Researcher: An arginine sits in the loop at the very start of our target, a bacterial transferase hexapeptide family protein from Bacteroidaceae.

The target sequence is: MKRVGFSLVLCRYIDMDVEATIGHFNLIIVDSLVMKKESRIGHLNFIKGGFDVLMDEKSSIHNLNKISSIAVLYESVCLHLRRNARIGVSHLLDLTSSITIGENSMLAGADTQIWTHSFYFEETGMGYVRVDGEVHIGSNCYIGARCTILPNVFIGNAITVGAATCVSKSLKNKGAYVSPPVIHLDYSFDEAVLKLKGREMMSRIYKKQIT

The starting 70-residue minibinder is: MEPKMNIRTKKATIELEDGVLRIEFKDGSVEEFDATPDETIFDLDKHGIDIDVLNKDNRVLLIILSDDDD

A model of the two together, with the target as the first chain:
């Protein structure tokens, strides 16, 4: 048997069932970690905060995810991955309030952010209001790359969210939710250069010609 | 609140409760260790279990050793 890495887990309670695995170079500092049968934490994950982590059967956290909370915590805050739920690569999950990912649902691709707290700043700089809210993703959902999911969002079942979508309110009906289509601006190179020259007072413009 | 641990491997069940670290092997044999002293280190590698345990400050610290997956 050849040892190639290790992970560190610090908690008050840990329960790991048969074939639950933790891979290389994870740092996990939580109140409790429960990993049911065949659940998996991959590599290079940073999971830290005063919350619980519950991973149901065959659920997984793959690699390079940051799952953390700010220092002010509520009782019973939990990251709950239902059966076969999956967190892919390089996602950010804010566990200031609870996050649930339903059966078979996937945070796919990379760089999705789930936020469970936000602020509204007072205009003179003398104060703010903090707004906390749970996030729930139902069963059989696919969340595409580089999405932003805001506090107090509840996503129903059988929902596909297209890449680069900001989900600022709950999604109830099954089907697909996508960002607005791109806008095509049919500029020639010379037209684009001309437009950019009109902006030189505010921007430094560099043109490179490859021949 | 005292730390608790329950880890089920193919070779053994490792439990920590009430200051006792208990290892029940697949053959039914049992080993128990006093885990009440703070900063006590349990090196389970000698039992063919790829987890090192340290009981400290009402928490458990696990060093989970991992093998080449490929």
């Amino acid at each position: 048997m050849k040892r190639v890495g290790f992970s560190l887990v610090l908690c008050r309670y840990i329960d790991m069932d048969v074939e639950a695995t933790i891979g290389h170079f994870n740092l996990i500092i939580v109140d409790s970690l429960v990993m049911k049968k065949e659940s998996r934490i991959g590599h290079l994950n940073f999971i830290k905060g005063g919350f619980d982590v519950l991973m149901d059967e065959k659920s997984s956290i793959h690699n390079l995810n940051k799952i953390s909370s700010i220092a002010v915590l509520y009782e019973s805050v939990c990251l709950h991955l239902r059966r076969n739920a999956r967190i892919g690569v390089s996602h950010l999950l804010d566990l200031t309030s609870s996050i649930t990912i339903g059966e078979n649902s996937m945070l796919a691709g990379a760089d999705t952010q789930i936020w469970t707290h936000s602020f509204y700043f007072e205009e003179t700089g003398m104060g703010y209001v903090r707004v906390d809210g749970e996030v729930h993703i139902g069963s059989n959902c696919y969340i595409g790359a580089r999405c932003t999911i805001l506090p107090n969002v509840f996503i129903g079942n059988a929902i596909t969210v297209g890449a680069a979508t900001c989900v600022s309110k709950s999604l109830k009906n099954k089907g697909a939710y996508v960002s607005p289509p791109v806008i095509h601006l049919d500029y020639s190179f010379d037209e684009a250069v001309l437009k950019l020259k009109g902006r030189e007072m505010m921007s430094r413009i560099y043109k490179k010609q490859i021949t | 609140m005292e730390p608790k641990m329950n880890i089920r491997t193919k070779k053994a069940t490792i439990e920590l409760e009430d200051g006792v670290l208990r290892i029940e092997f697949k053959d039914g044999s049992v080993e128990e260790f006093d885990a009440t002293p703070d900063e006590t280190i349990f090196d389970l590698d000698k039992h063919g279990i790829d987890i090192d345990v340290l009981n400290k400050d009402n928490r458990v610290l696990l060093i989970i050793l991992s093998d080449d997956d490929d």

How do they meet?

Modeller: All structures and binding outcomes here are computational estimates, with nothing measured. Two binder strands pair with the target's backbone: residues 4 to 8 run along target R12 to M16, and residues 58 to 67 run back toward its N-terminus. That arginine, R3, forms salt bridges with binder D45, D50 and D67. Each mutant is compared with the template, the best design so far.

Researcher: What about R59->W + D69->N? Binder R59 rests against target L10 and C11, while D69, in the tail, has no steady contact.

Modeller: The pair is predicted to weaken binding. W59 keeps those neighbours and adds target R12, and N69 stays free. Binder S66 loses a hydrogen bond to the backbone of target G5, so the larger ring may not compensate for a poorer fit elsewhere.

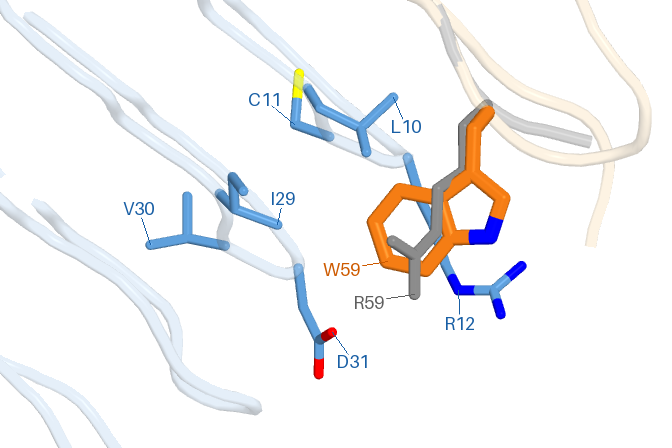
R59->W beside target L10, C11 and R12, with the old side chain gray, the new one orange and target residues blue. Each close-up shows one of several predicted models, with close polar atoms joined by dashes; the discussion ignores those that don't recur across predictions.

Researcher: And L61->M + S66->G? L61 touches target L10. S66 pairs with the backbone of target V4 and G5 and hydrogen-bonds to H24.

Modeller: Predicted binding weakens. M61 also reaches target L8, but G66 retains only the backbone pairing. Losing the side chain that meets H24 is a plausible cause.

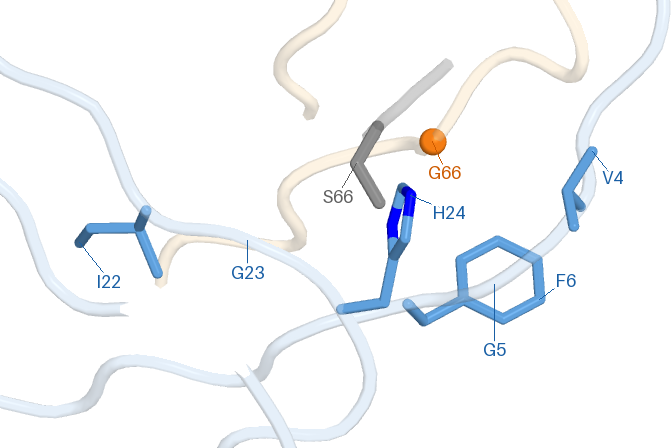
S66->G near target G5, G23 and H24.

Researcher: Take M1->S + D68->E. Binder M1 grazes target R12, and D68 pairs with the backbone of target K2 and leans on V4.

Modeller: This mutant is expected to weaken binding. S1 has no lasting contact, E68 adds packing against K2, and the S66 side-chain bond to target G5 disappears. These small shifts offer no clear explanation.

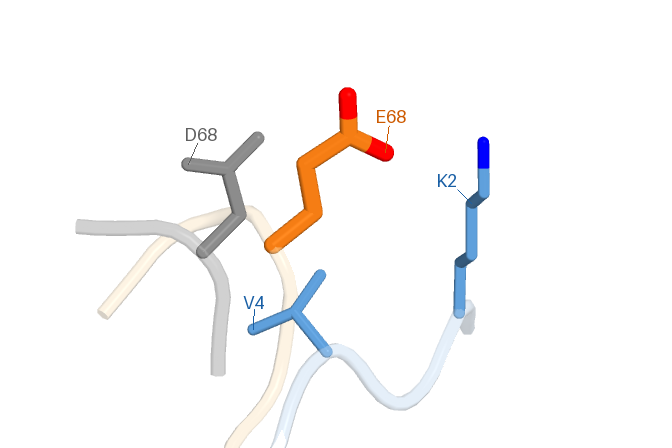
D68->E beside target K2 and V4.

Researcher: How does L62->R + I63->D fare? Midway along the strand, L62 pairs with target V9 and touches I14, while I63 lies against F6 and L8.

Modeller: It is predicted to weaken binding greatly, and no reliable bound arrangement emerges. Charges are probably costly against these hydrophobic residues, where they would shed water without finding a partner.

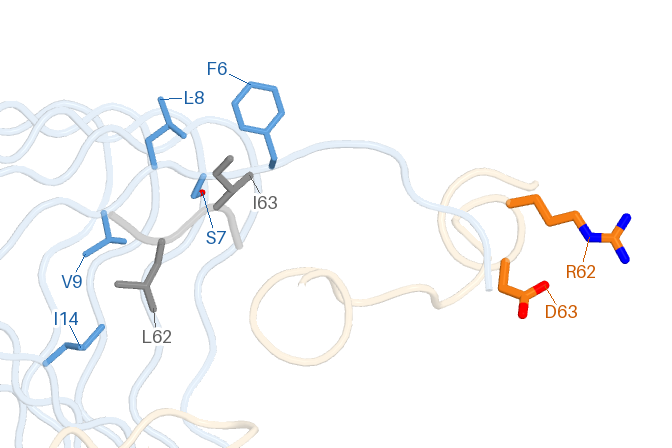
L62->R + I63->D laid onto the template's pose, near target F6, L8, V9 and I14.

Researcher: What if those same residues become L62->H + I63->Q?

Modeller: Predicted binding again weakens sharply, with the binder's placement uncertain. Largely uncharged polar replacements fare poorly too, suggesting that lost hydrophobic fit matters, though neither position is tested alone.

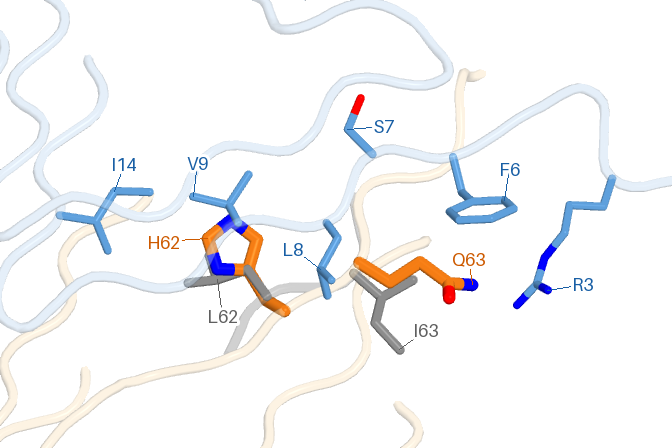
L62->H + I63->Q near target F6, L8, V9 and I14.

Researcher: Consider N6->P + L65->K. Binder N6 makes backbone hydrogen bonds with target I14 and M16, and L65 rests on R3.

Modeller: The prediction is much weaker binding. P6 touches target Y13 and D15 and keeps the M16 bond, but loses the I14 bond, as expected for a residue without a backbone NH. K65 puts positive charge against R3, and binder R8 loses its salt bridge to target D17. Either mutation could be responsible.

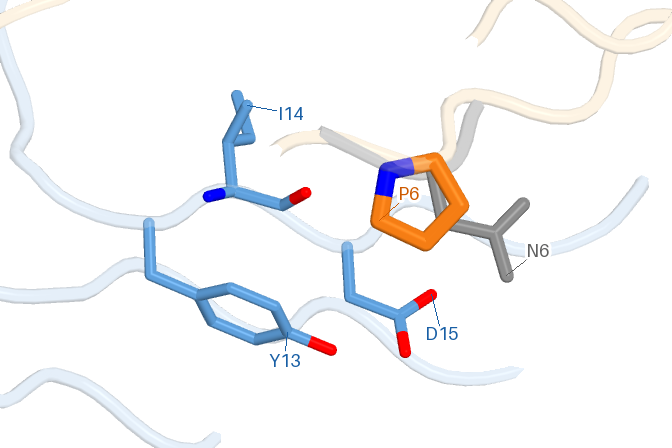
N6->P beside target Y13, I14 and D15.

Researcher: What of I63->T + S66->H? I63 covers target F6 and L8, and S66 bonds to G5 and H24.

Modeller: Together they are predicted to strengthen binding, and this becomes the template. T63 still touches F6 and L8; threonine is branched like isoleucine and suits strands. H66 keeps the backbone pairing, nestles against target G5, G23 and H24, and hydrogen-bonds to the backbone of I22 and G23. Reaching that loop may outweigh the loss of binder D50's salt bridge to R3, though neither mutation is isolated.

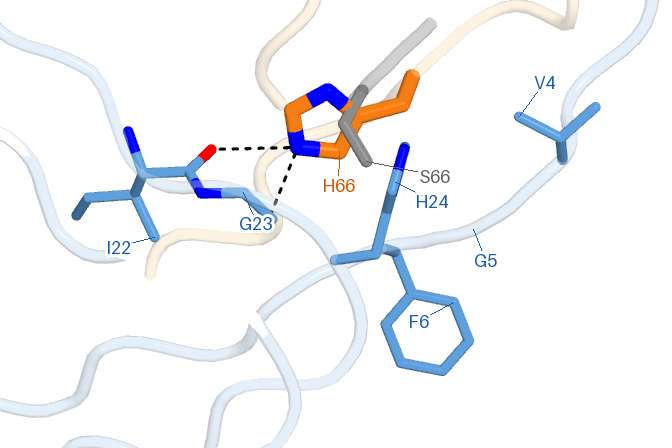
S66->H near target G5, I22, G23 and H24.

Researcher: How about L65->W + D68->E? L65 lies on target R3, and D68 now contacts both K2 and V4.

Modeller: Binding is predicted to weaken substantially. W65 adds target F6, but E68 stops packing against K2, and binder L62 loses the side-chain contact it has with V9 in the template. The bulky ring may disturb how the strand sits.

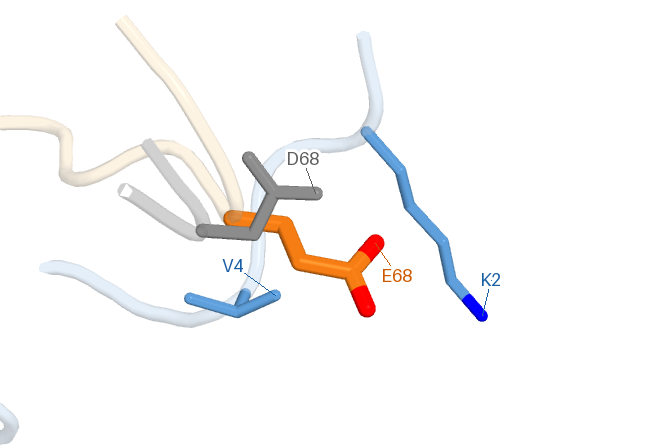
D68->E alongside target K2 and V4.

Researcher: And D45->E + N58->D? In this template, loop residue D45 only brushes target R3, and N58 is in marginal contact with C11 and R12.

Modeller: They are predicted to weaken binding. E45 hardly reaches R3. D58 forms a salt bridge with R12, but binder R59 ends up near that same positive charge, and binder M5 leaves target I14. Those costs may exceed the gain.

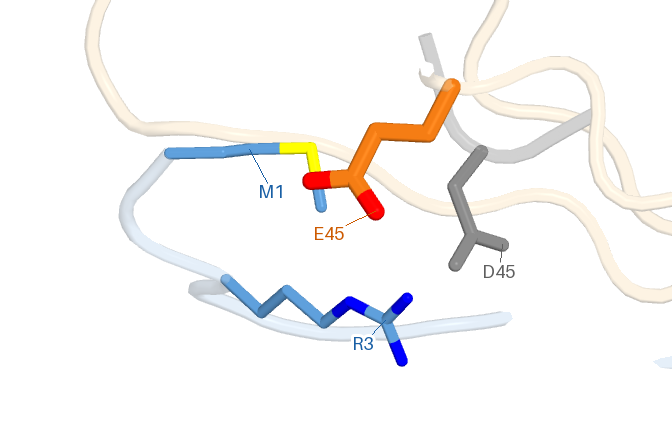
D45->E near target M1 and R3.

Researcher: What happens with L65->F + D69->N, changing the leucine on target R3 and the free tail aspartate?

Modeller: A large weakening of binding is predicted. F65 touches R3 and F6, and N69 remains unengaged. Binder D67 loses its salt bridge to R3, and H66 stops packing on target G5. Every replacement of L65 so far accompanies a steep decline, which suggests leucine fits particularly well.

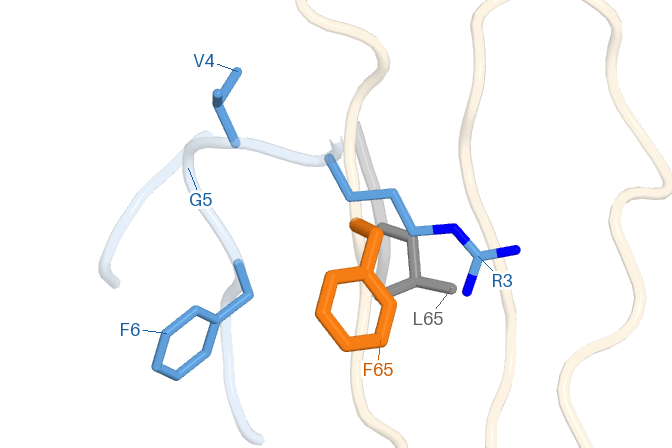
L65->F beside target R3 and F6.

Researcher: Take P3->N + I64->K. Binder P3 skims target R12, while I64 pairs with the backbone of S7 and presses on I22.

Modeller: This is expected to weaken binding. N3 still skims R12, but K64 loses both S7 and I22 and only grazes V4. Binder T63 leaves target F6, and L65 gains a backbone bond with R3. Lysine probably suits the hydrophobic spot poorly and shifts the strand.

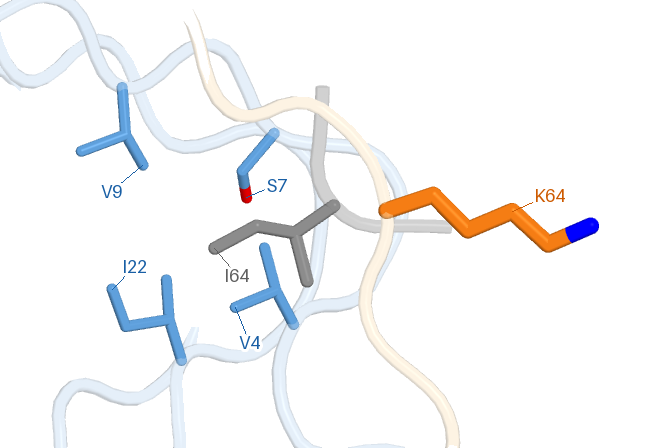
I64->K near target V4, S7, V9 and I22.

Researcher: What about K4->Y + L62->F? Binder K4 pairs with target R12 and I14 and touches Y13, and L62 sits against V9 and I14.

Modeller: Predicted binding is far weaker. Both new residues keep the old contacts, although binder D67 loses its salt bridge to R3. The contacts hardly explain so large a drop, but position 62 may need leucine's shape as well as its hydrophobicity.

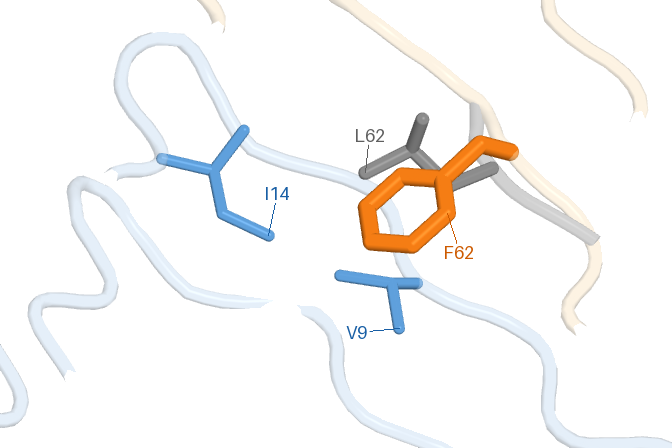
L62->F beside target V9 and I14.

Researcher: And P3->T + L61->N? P3 has its faint contact with target R12, and L61 lies against L10.

Modeller: These are predicted to weaken binding severely. Both contacts persist, but N61 sets a polar amide against leucine, and binder R59 approaches the like-charged R12. Poorer hydrophobic packing is a likely contributor.

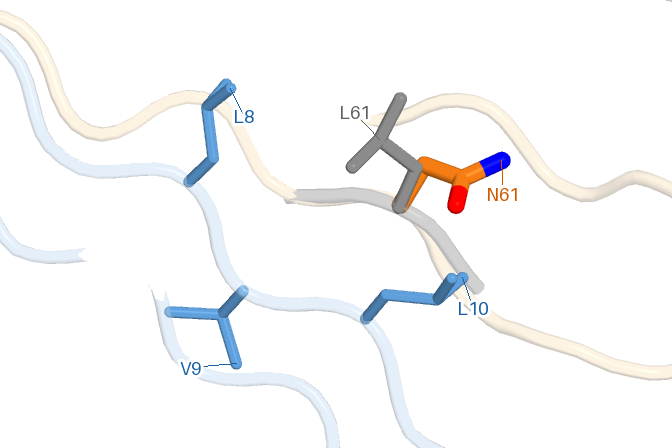
L61->N near target L8, V9 and L10.

Researcher: How does D45->E + D68->E do? D45 is just within reach of target R3, and D68 meets K2 and V4.

Modeller: The combination is predicted to strengthen binding and becomes the template. E45 forms a salt bridge with R3, while E68 keeps the K2 backbone bond and V4 contact but no longer packs on K2. Glutamate's extra reach may help at 45. Yet both mutations also appear in mutants with weaker predictions, so any benefit seems to depend on context.

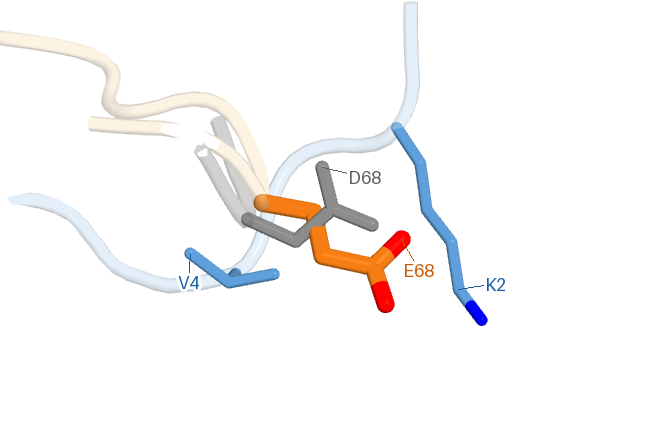
D68->E next to target K2 and V4.

Researcher: What of M5->F + D67->M? Binder M5 touches target I14, and D67 contacts target M1 and forms a salt bridge with R3.

Modeller: Binding is expected to weaken. F5 stays on I14, and M67 lies against target M1, K2 and R3. The added packing probably cannot replace the charge pairing.

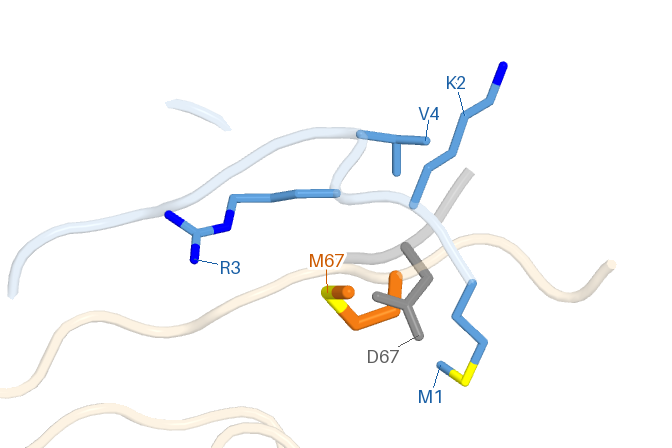
D67->M near target M1, K2 and R3.

Researcher: Which design is best overall?

Modeller: The one carrying D45->E + I63->T + S66->H + D68->E. Its modelled interface is confident, and its predicted binding is much stronger than the starting design's.

Its sequence is: MEPKMNIRTKKATIELEDGVLRIEFKDGSVEEFDATPDETIFDLEKHGIDIDVLNKDNRVLLTILHDEDD

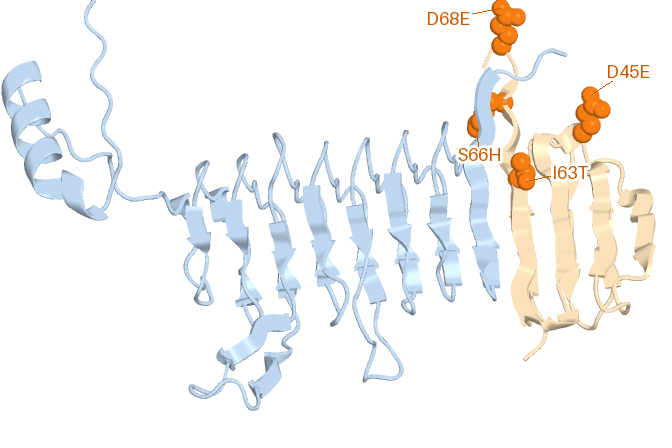
The final complex, with the target pale blue, the binder pale orange and side chains that differ from the start as orange spheres.

Researcher: So what does this target want from a binder?

Modeller: The predictions favor two well-paired strands, with backbone bonds from binder positions 4, 6 and 8 and the even positions from 60 to 68. They favor aliphatic side chains at the centre: L61 on target L10, L62 on V9 and I14, and I64 on I22. Threonine is tolerated at 63 against F6 and L8, and histidine at 66 can reach the loop from I22 to H24. Target R3 is best met by acidic E45 and D67 with L65 alongside, and target D17 by binder R8.

Mutations here come in pairs, so individual blame is uncertain. Still, the predictions argue against proline at 6, glycine at 66, a short polar residue at 61, charges at 62 to 65, aromatic rings at 62 or 65, and removing the acid at 67.